Substitutions in a minibinder against a SnoaL-like protein

A tyrosine on a loop near the end of the target chain sits within a site made of helices, loops and short strands. The target is a SnoaL-like domain-containing protein from Trichomeriaceae, and the binder has 76 residues. Every structure and binding effect here is computed, not measured.

Target sequence: MKFLITSLLAAATLTSASPVTRQTIEGFPPNCLSYARAQYIIEREIAYLRKADLADARAAGEELFAADFVQYGDSINSLRGDPVGTLVEPDGATYVNNTLSSPPIRGINSLAMIHNCTHIFWQWQFIGIGGPTAPNTIKGFTLLTVDNTRAEKPVVEQYVEFNSLAWAQNIGYTIEPPAE

Starting binder: MDPDDPDRYRLKLPPAVLTDDSTDDELERLFAAQAVYDQSPNKGRFDEENALTPEQKAELYARIAANRARRAAEGE

This is the structural model for those sequences.
């Protein structure tokens, strides 16, 4: 008996092999961050920081930040009166608790986002820091590190930098030279 | 001069003005300043004369929570 292979059967199997690889590989370790995944992370961070809905902000923070998350930023250290180089947030749970007990950010403009396989560099503008009559809009940068080896692709580290003097002015702080 | 000297520059908290006439913006500004101060482990850099008392903090946080609830009910 001779087997006849018809081209009709092979065509059905060949057309199904391609459509899945690029559209469904998001979330496969150890993949590079896609633009869509990086955008999603920033959108959830905006919801987290704005806290327009506290339950959603908590859900966003718990989704985004690993248990072993850490945050640095000397702009924050100087605003807090901490030594430069101090660890700002020691873990994800502490960050979420601090953020939820802080004022909501009334508006956030995403000015730029650049990413590679593991990092997102995000330029933002915060509106209404210290209220709508505050003298300064506050622009800044966050460098996010994502752990692609975990299925959830969590954020494990942030560096945050902005103009601490402008922020301090907005919230009514004065920064004074040392007394002589 | 030691760059880690806590007296190199001092942070002065805004005046602790919390009255029945305080606007939502004034309360939010005071809340923002107090939150930064409260979360700082090294309060020695602050000029602390304007730190809120525990009673003032409780009043401030209650008014902020009420304002947030009111804005949420209004669709903000």
């Amino acid at each position: 008996m001779k087997f006849l292979i018809t081209s009709l059967l092979a065509a059905a199997t060949l057309t199904s092999a391609s459509p899945v690889t690029r559209q469904t590989i998001e979330g496969f370790p150890p993949n590079c961050l896609s633009y869509a995944r990086a955008q999603y992370i920033i959108e959830r961070e905006i919801a987290y920081l704005r806290k327009a809905d506290l339950a959603d902000a908590r859900a966003a923070g718990e989704e985004l930040f690993a248990a072993d998350f850490v945050q640095y930023g000397d702009s924050i250290n100087s605003l807090r009166g901490d030594p430069v180089g101090t660890l700002v947030e020691p873990d994800g749970a502490t960050y979420v608790n601090n953020t939820l007990s802080s004022p909501p950010i009334r508006g956030i403009n995403s000015l730029a986002m650049i990413h590679n396989c593991t990092h997102i560099f995000w330029q933002w503008q915060f509106i209404g820091i210290g209220g709508p009559t505050a003298p300064n809009t506050i622009k800044g940068f966050t460098l996010l590190t994502v752990d692609n080896t975990r299925a959830e692709k969590p954020v494990v580290e942030q560096y945050v930098e902005f103009n601490s003097l402008a922020w301090a002015q907005n919230i009514g702080y004065t920064i004074e030279p040392p007394a002589e | 001069m030691d760059p880690d000297d806590p007296d190199r520059y001092r942070l002065k908290l805004p005046p602790a003005v919390l009255t029945d006439d305080s606007t939502d913006d004034e309360l939010e500004r005071l809340f923002a300043a107090q939150a930064v101060y409260d979360q700082s482990p090294n309060k020695g850099r602050f000029d602390e004369e304007n730190a809120l008392t525990p009673e003032q903090k409780a009043e401030l946080y209650a008014r902020i929570a009420a304002n947030r609830a009111r804005r949420a009910a209004e669709g903000e």

Each variant is made from the running best and compared with it. All substitutions are in the binder.

1. Q: The binder's Phe31, on its first helix, rests against the target's Ser102 and Pro103. What does F31K do? A: The variant is less likely to bind, by the model, and has no reliable pose. A flexible, charged lysine probably covers the proline less well than an aromatic ring.

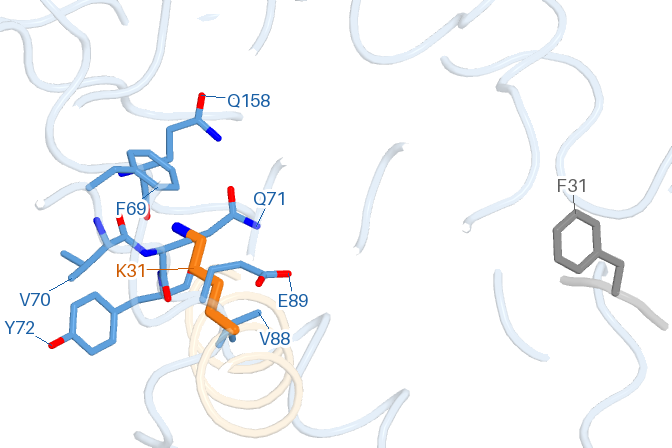
F31K, overlaid on the earlier pose, near target Tyr72, Val88 and Glu89, with the old side chain gray, the new one orange and target residues blue. Here and below, any dashes link polar atoms that lie close in one sampled model; the discussion ignores those that don't recur across predictions.

2. Q: Glu26, on the same helix, has no lasting contact with the target. How does E26Q fare? A: Predicted binding becomes less likely, and no pose is dependable. The contacts do not explain why.

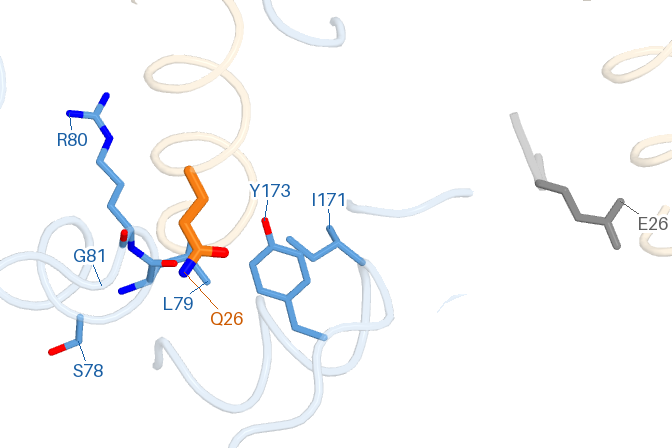
E26Q, overlaid on the earlier pose, with target Leu79, Arg80 and Tyr173.

3. Q: The binder's loop residue Tyr9 lies against target Ile175, Pro177 and Pro178. On the helix, Ala35 grazes target Pro103, and Val36 meets target Leu79, Arg80 and Tyr173. What follows from Y9F, A35N and V36T? A: The model finds binding more likely, and this becomes the running best. Phe9 and Thr36 keep the same partners, while Asn35 lies against target Ser102 and Pro103 and hydrogen-bonds to the serine. That added reach may help, but no substitution is tested alone.

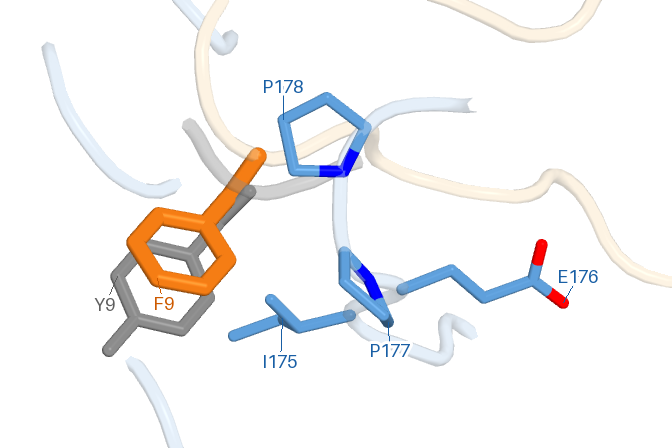
Y9F with target Ile175, Pro177 and Pro178.

4. Q: The binder's Pro14, in a loop, sits against target Gly172 and Tyr173. What is the effect of P14A? A: This variant is less likely to bind in the prediction, which cannot place it with confidence. Proline's ring plausibly both stiffens the loop and supplies a surface for the tyrosine.

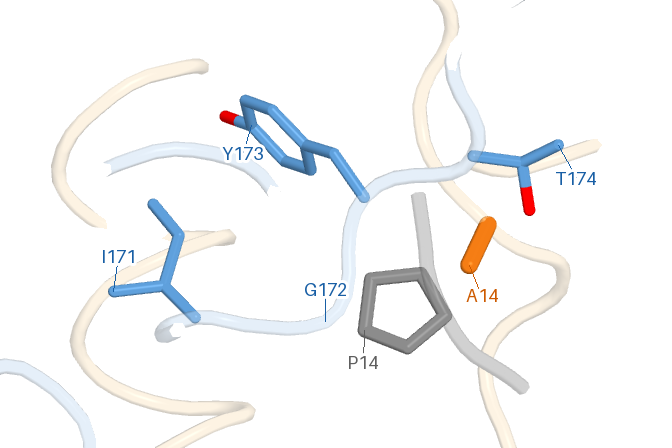
P14A with target Gly172 and Tyr173.

5. Q: The binder's Gln39, at the helix's end, hydrogen-bonds to target Arg80, Ser102 and the backbone of Asn98. What about Q39K? A: By the model, binding is more likely, so Lys39 is carried forward. It trades those bonds for one to target Ser101 and still leans on Asn98, while the binder's Arg29 gains a bond to the target's Gln169 backbone. The long side chain may fit better here, though the contacts offer no clear reason.

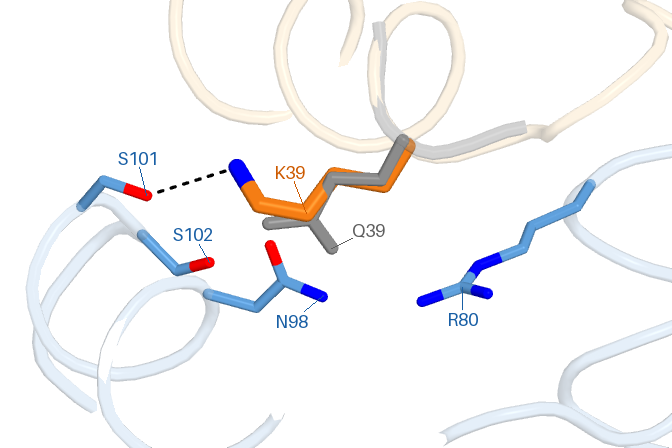
Q39K with target Arg80, Asn98, Ser101 and Ser102.

6. Q: Pro41, in the binder loop after that helix, touches target Asp82. How does P41K compare? A: It is more likely to bind, the model says, and takes over as the running best. Lys41 makes a backbone hydrogen bond to target Asp82, lies along Thr86 and bonds to the Leu87 backbone. The binder's Asn42 also bonds to Asp82, although the bonds gained in the previous variant disappear. Proline has no backbone NH, so replacing it may let the loops pair more closely.

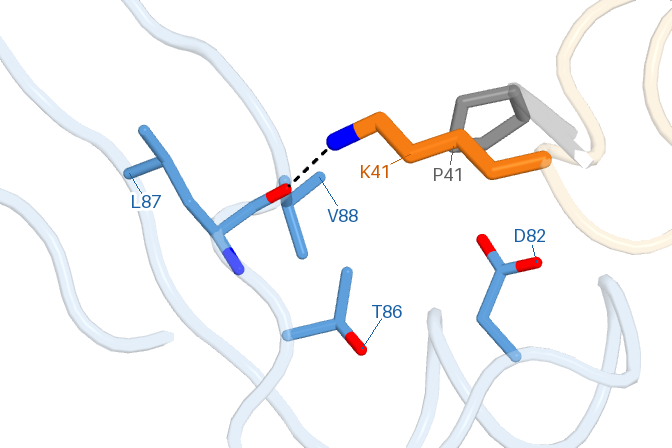
P41K with target Asp82, Thr86 and Leu87.

7. Q: In the binder's loops, Pro14 meets target Gly172 and Tyr173, Arg45 meets Gly81, and Phe46 meets Arg80 and Tyr173. What comes of P14Q, R45Q and F46Y? A: The computed chance of binding falls. Gln14 bonds to target Thr174, Gln45 stays on Gly81, and Tyr46 bonds to the Arg80 backbone. Proline's packing is gone, however, as is a salt bridge from binder Lys12 to target Glu176. Losing Pro14 may again be costly, but the substitutions cannot be separated.

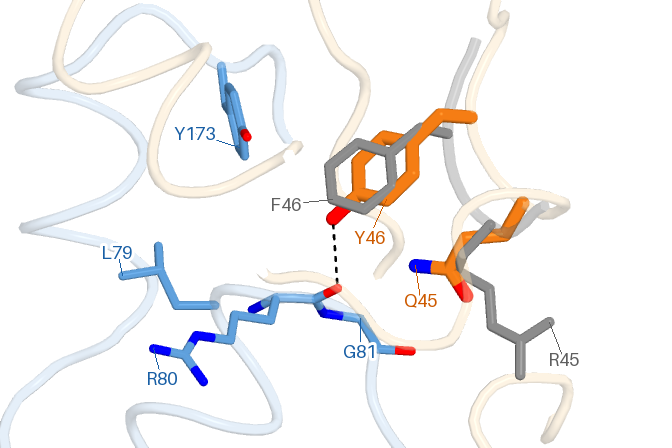
F46Y and R45Q with target Arg80, Gly81 and Tyr173.

8. Q: The binder's Asp25, early in the first helix, touches target Pro132 and hydrogen-bonds to Thr133. What does D25L change? A: Binding is less likely, by the model. Leu25 keeps only the proline contact. This edge of the site seems to prefer a polar side chain, and leucine cannot make the hydrogen bond.

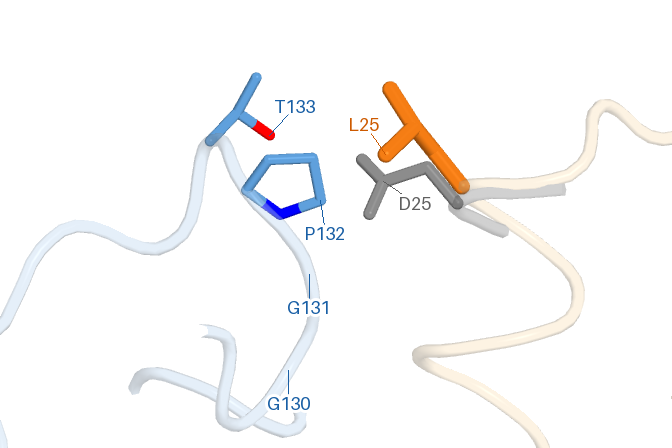
D25L with target Pro132 and Thr133.

9. Q: The binder's Pro6 (loop), Leu11 (strand) and Arg68 (second helix) touch target Pro83, Ile175 and Pro104, respectively. How do P6A, L11E and R68Y fare? A: Together they make a variant the model rates less likely to bind. Ala6 only brushes target Pro178 and Ala179, and Tyr68 stays on Pro104. Glu11 leaves Ile175 to touch Tyr173 and bond to the Gly81 backbone. A charge in this largely nonpolar spot is one possible cause.

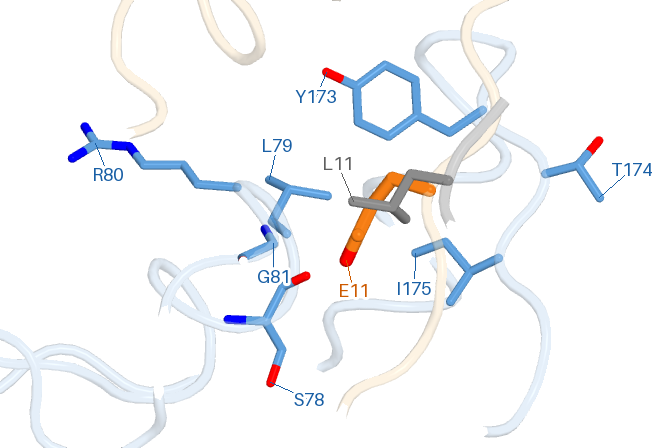
L11E with target Gly81, Tyr173 and Ile175.

10. Q: The binder's loop residue Arg8 skims target Pro177 and Pro178, Leu11 touches Ile175, and the helical Ala32 sits against Ile171. What results from R8Q, L11D and A32R? A: The variant is far less likely to bind, by the model, and no trustworthy pose emerges. Aspartate may suit the isoleucine poorly, and arginine may crowd the space that alanine fills, but neither is isolated.

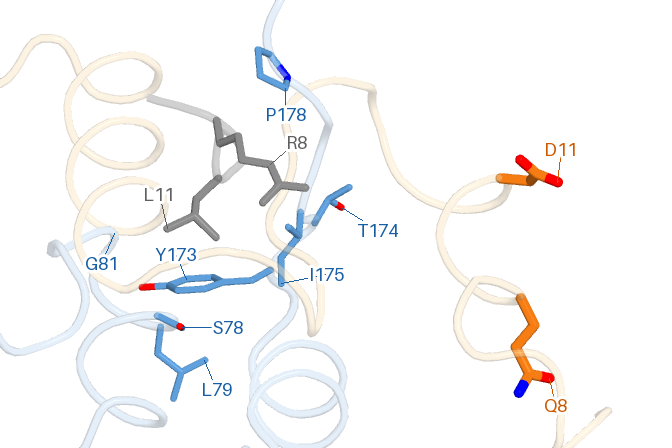
L11D and R8Q, overlaid on the earlier pose, with target Leu79, Ile175 and Pro178.

11. Q: The binder's Lys41 engages target Asp82, Thr86 and Leu87. What happens when K41D reverses its charge? A: The predicted likelihood of binding is about the same, and the running best keeps lysine. Asp41 loses Thr86 and Leu87 and puts a like charge near Asp82, yet retains the backbone bond. The binder's Ser40 also gains a bond to Asp82. This suggests that the earlier gain owes more to removing proline than to adding positive charge.

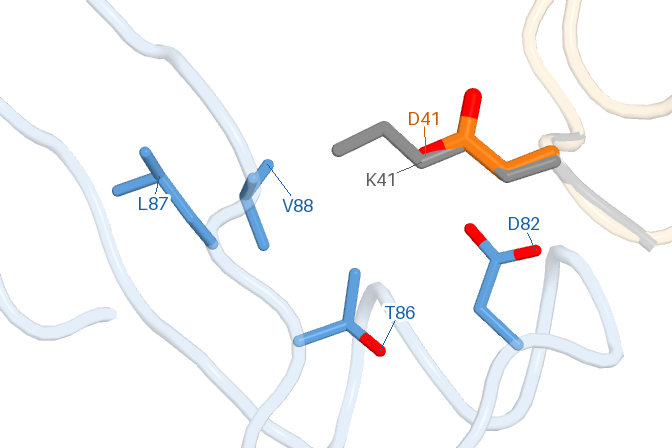
K41D with target Asp82, Thr86 and Leu87.

12. Q: Leu13, just past the binder's strand, rests on target Tyr173. What does L13K bring? A: The model judges binding less likely. Lys13 still touches the tyrosine, but the binder's Tyr37 loses its backbone bond to that residue, and Arg29 its bond to target Asn170. A branched, nonpolar side chain probably seats the ring better.

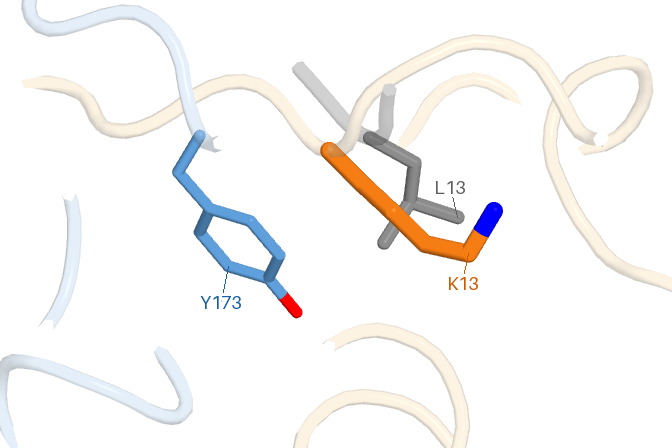
L13K with target Tyr173.

13. Q: The binder's loop residue Ser40 nestles against target Arg80 and hydrogen-bonds to its backbone. How does S40N turn out? A: Binding becomes far less likely in the model, with no credible pose. Asparagine is also polar, but is probably too large to sit so close to the target's backbone.

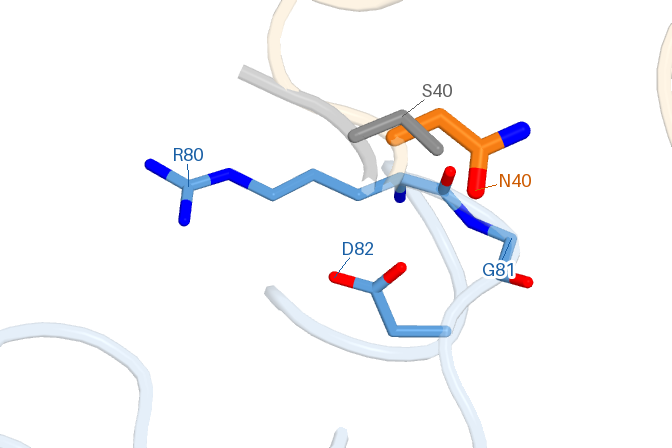
S40N with target Arg80, Gly81 and Asp82.

14. Q: The binder's Arg8 skims target Pro177 and Pro178, Arg29 touches Ile171 and bonds to the Asn170 backbone, and Phe31 covers Ser102 and Pro103. What do R8M, R29F and F31N do? A: By the model, this variant is much less likely to bind, and its placement is uncertain. Phenylalanine cannot make arginine's hydrogen bond, and position 31 again loses its ring. Either could contribute.

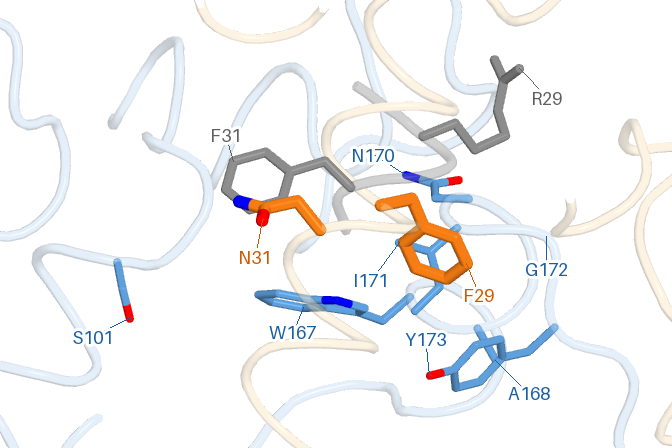
R29F and F31N, overlaid on the earlier pose, with target Asn170, Ile171 and Tyr173.

15. Q: The binder's Phe31 covers target Ser102 and Pro103, Ala33 touches Tyr173 and bonds to it through the backbone, and Arg45 meets Gly81. What about F31P, A33L and R45K? A: The modelled chance of binding drops sharply, leaving no reliable pose. Proline may disrupt the helix and leucine may crowd the tyrosine, though their shares are unknown.

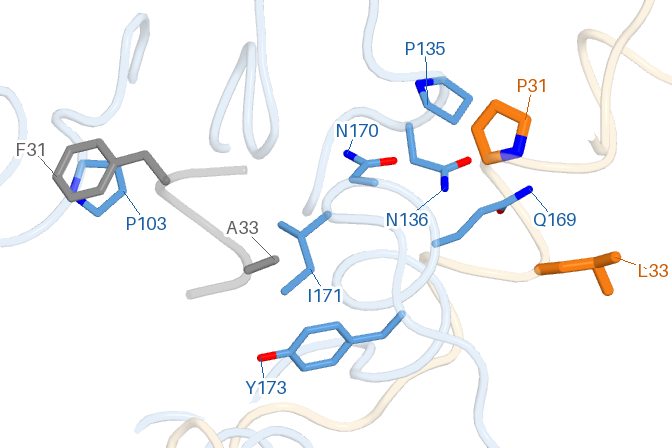
A33L and F31P, overlaid on the earlier pose, with target Pro103, Ile171 and Tyr173.

16. Q: The binder's loop residue Asp7 grazes target Pro178, while Gln34 (helix) and Glu49 (loop) make no lasting contact. What follows from D7E, Q34Y and E49D? A: The variant is more likely to bind, by the model, and becomes the running best. None of the new side chains steadily touches the target. Elsewhere, binder Lys12 settles on target Thr174, and Arg29 reaches Gly130 and the Gln169 backbone, while Asp25 loses its bond to Thr133. Any benefit is presumably indirect.

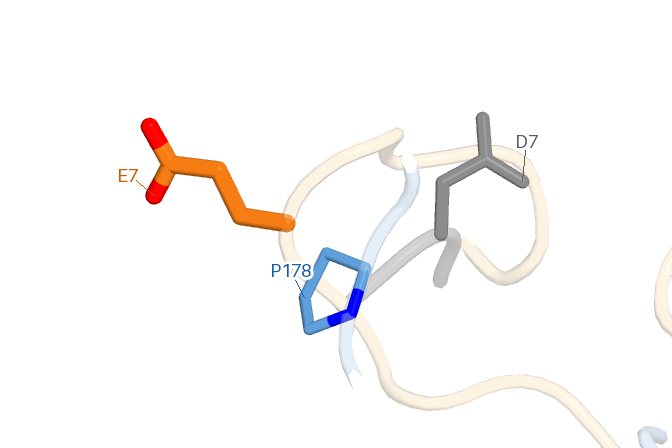
D7E with target Pro178, the old binder overlaid on the new pose.

The best design overall carries D7E, Y9F, Q34Y, A35N, V36T, Q39K, P41K and E49D. By the model, it is far more likely to bind than the start, and its interface is confidently predicted.

Final binder: MDPDDPERFRLKLPPAVLTDDSTDDELERLFAAYNTYDKSKNKGRFDEDNALTPEQKAELYARIAANRARRAAEGE

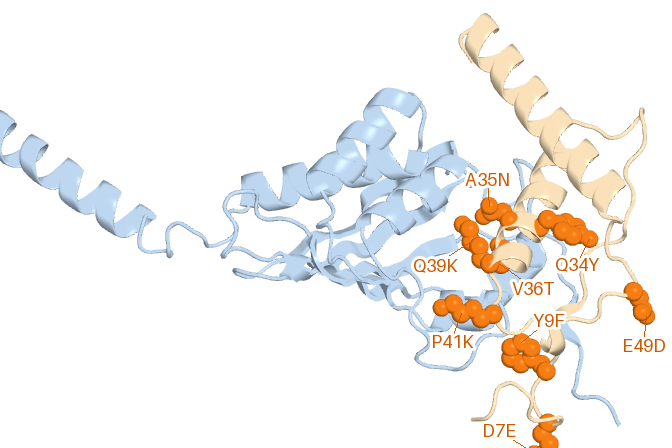
The final complex, with the target pale blue, the binder pale orange and side chains that differ from the start as orange spheres.

The predictions favor a binder that surrounds the target's Tyr173 with Leu13, Pro14, Ala33, Thr36 and Phe46, while the backbone at binder positions 10 and 12 pairs with target Glu176 and Thr174. Along the binder's helix, they favor Phe31 over target Pro103, a polar residue at 25, and lysine over glutamine at 39. Arg29 and the small Ala32 meet target Ile171, and seem worth keeping, although they are only changed in combination. Against the target's stretch from Arg80 to Asp82, the model prefers a small serine at binder position 40 and a free backbone NH at 41, where either charge serves.

The predictions argue against lysine at binder positions 13 and 31, extra bulk at 40, and the loss of Pro14 or Glu26. Less certainly, they also discourage an acid at 11 and large side chains at 32 and 33.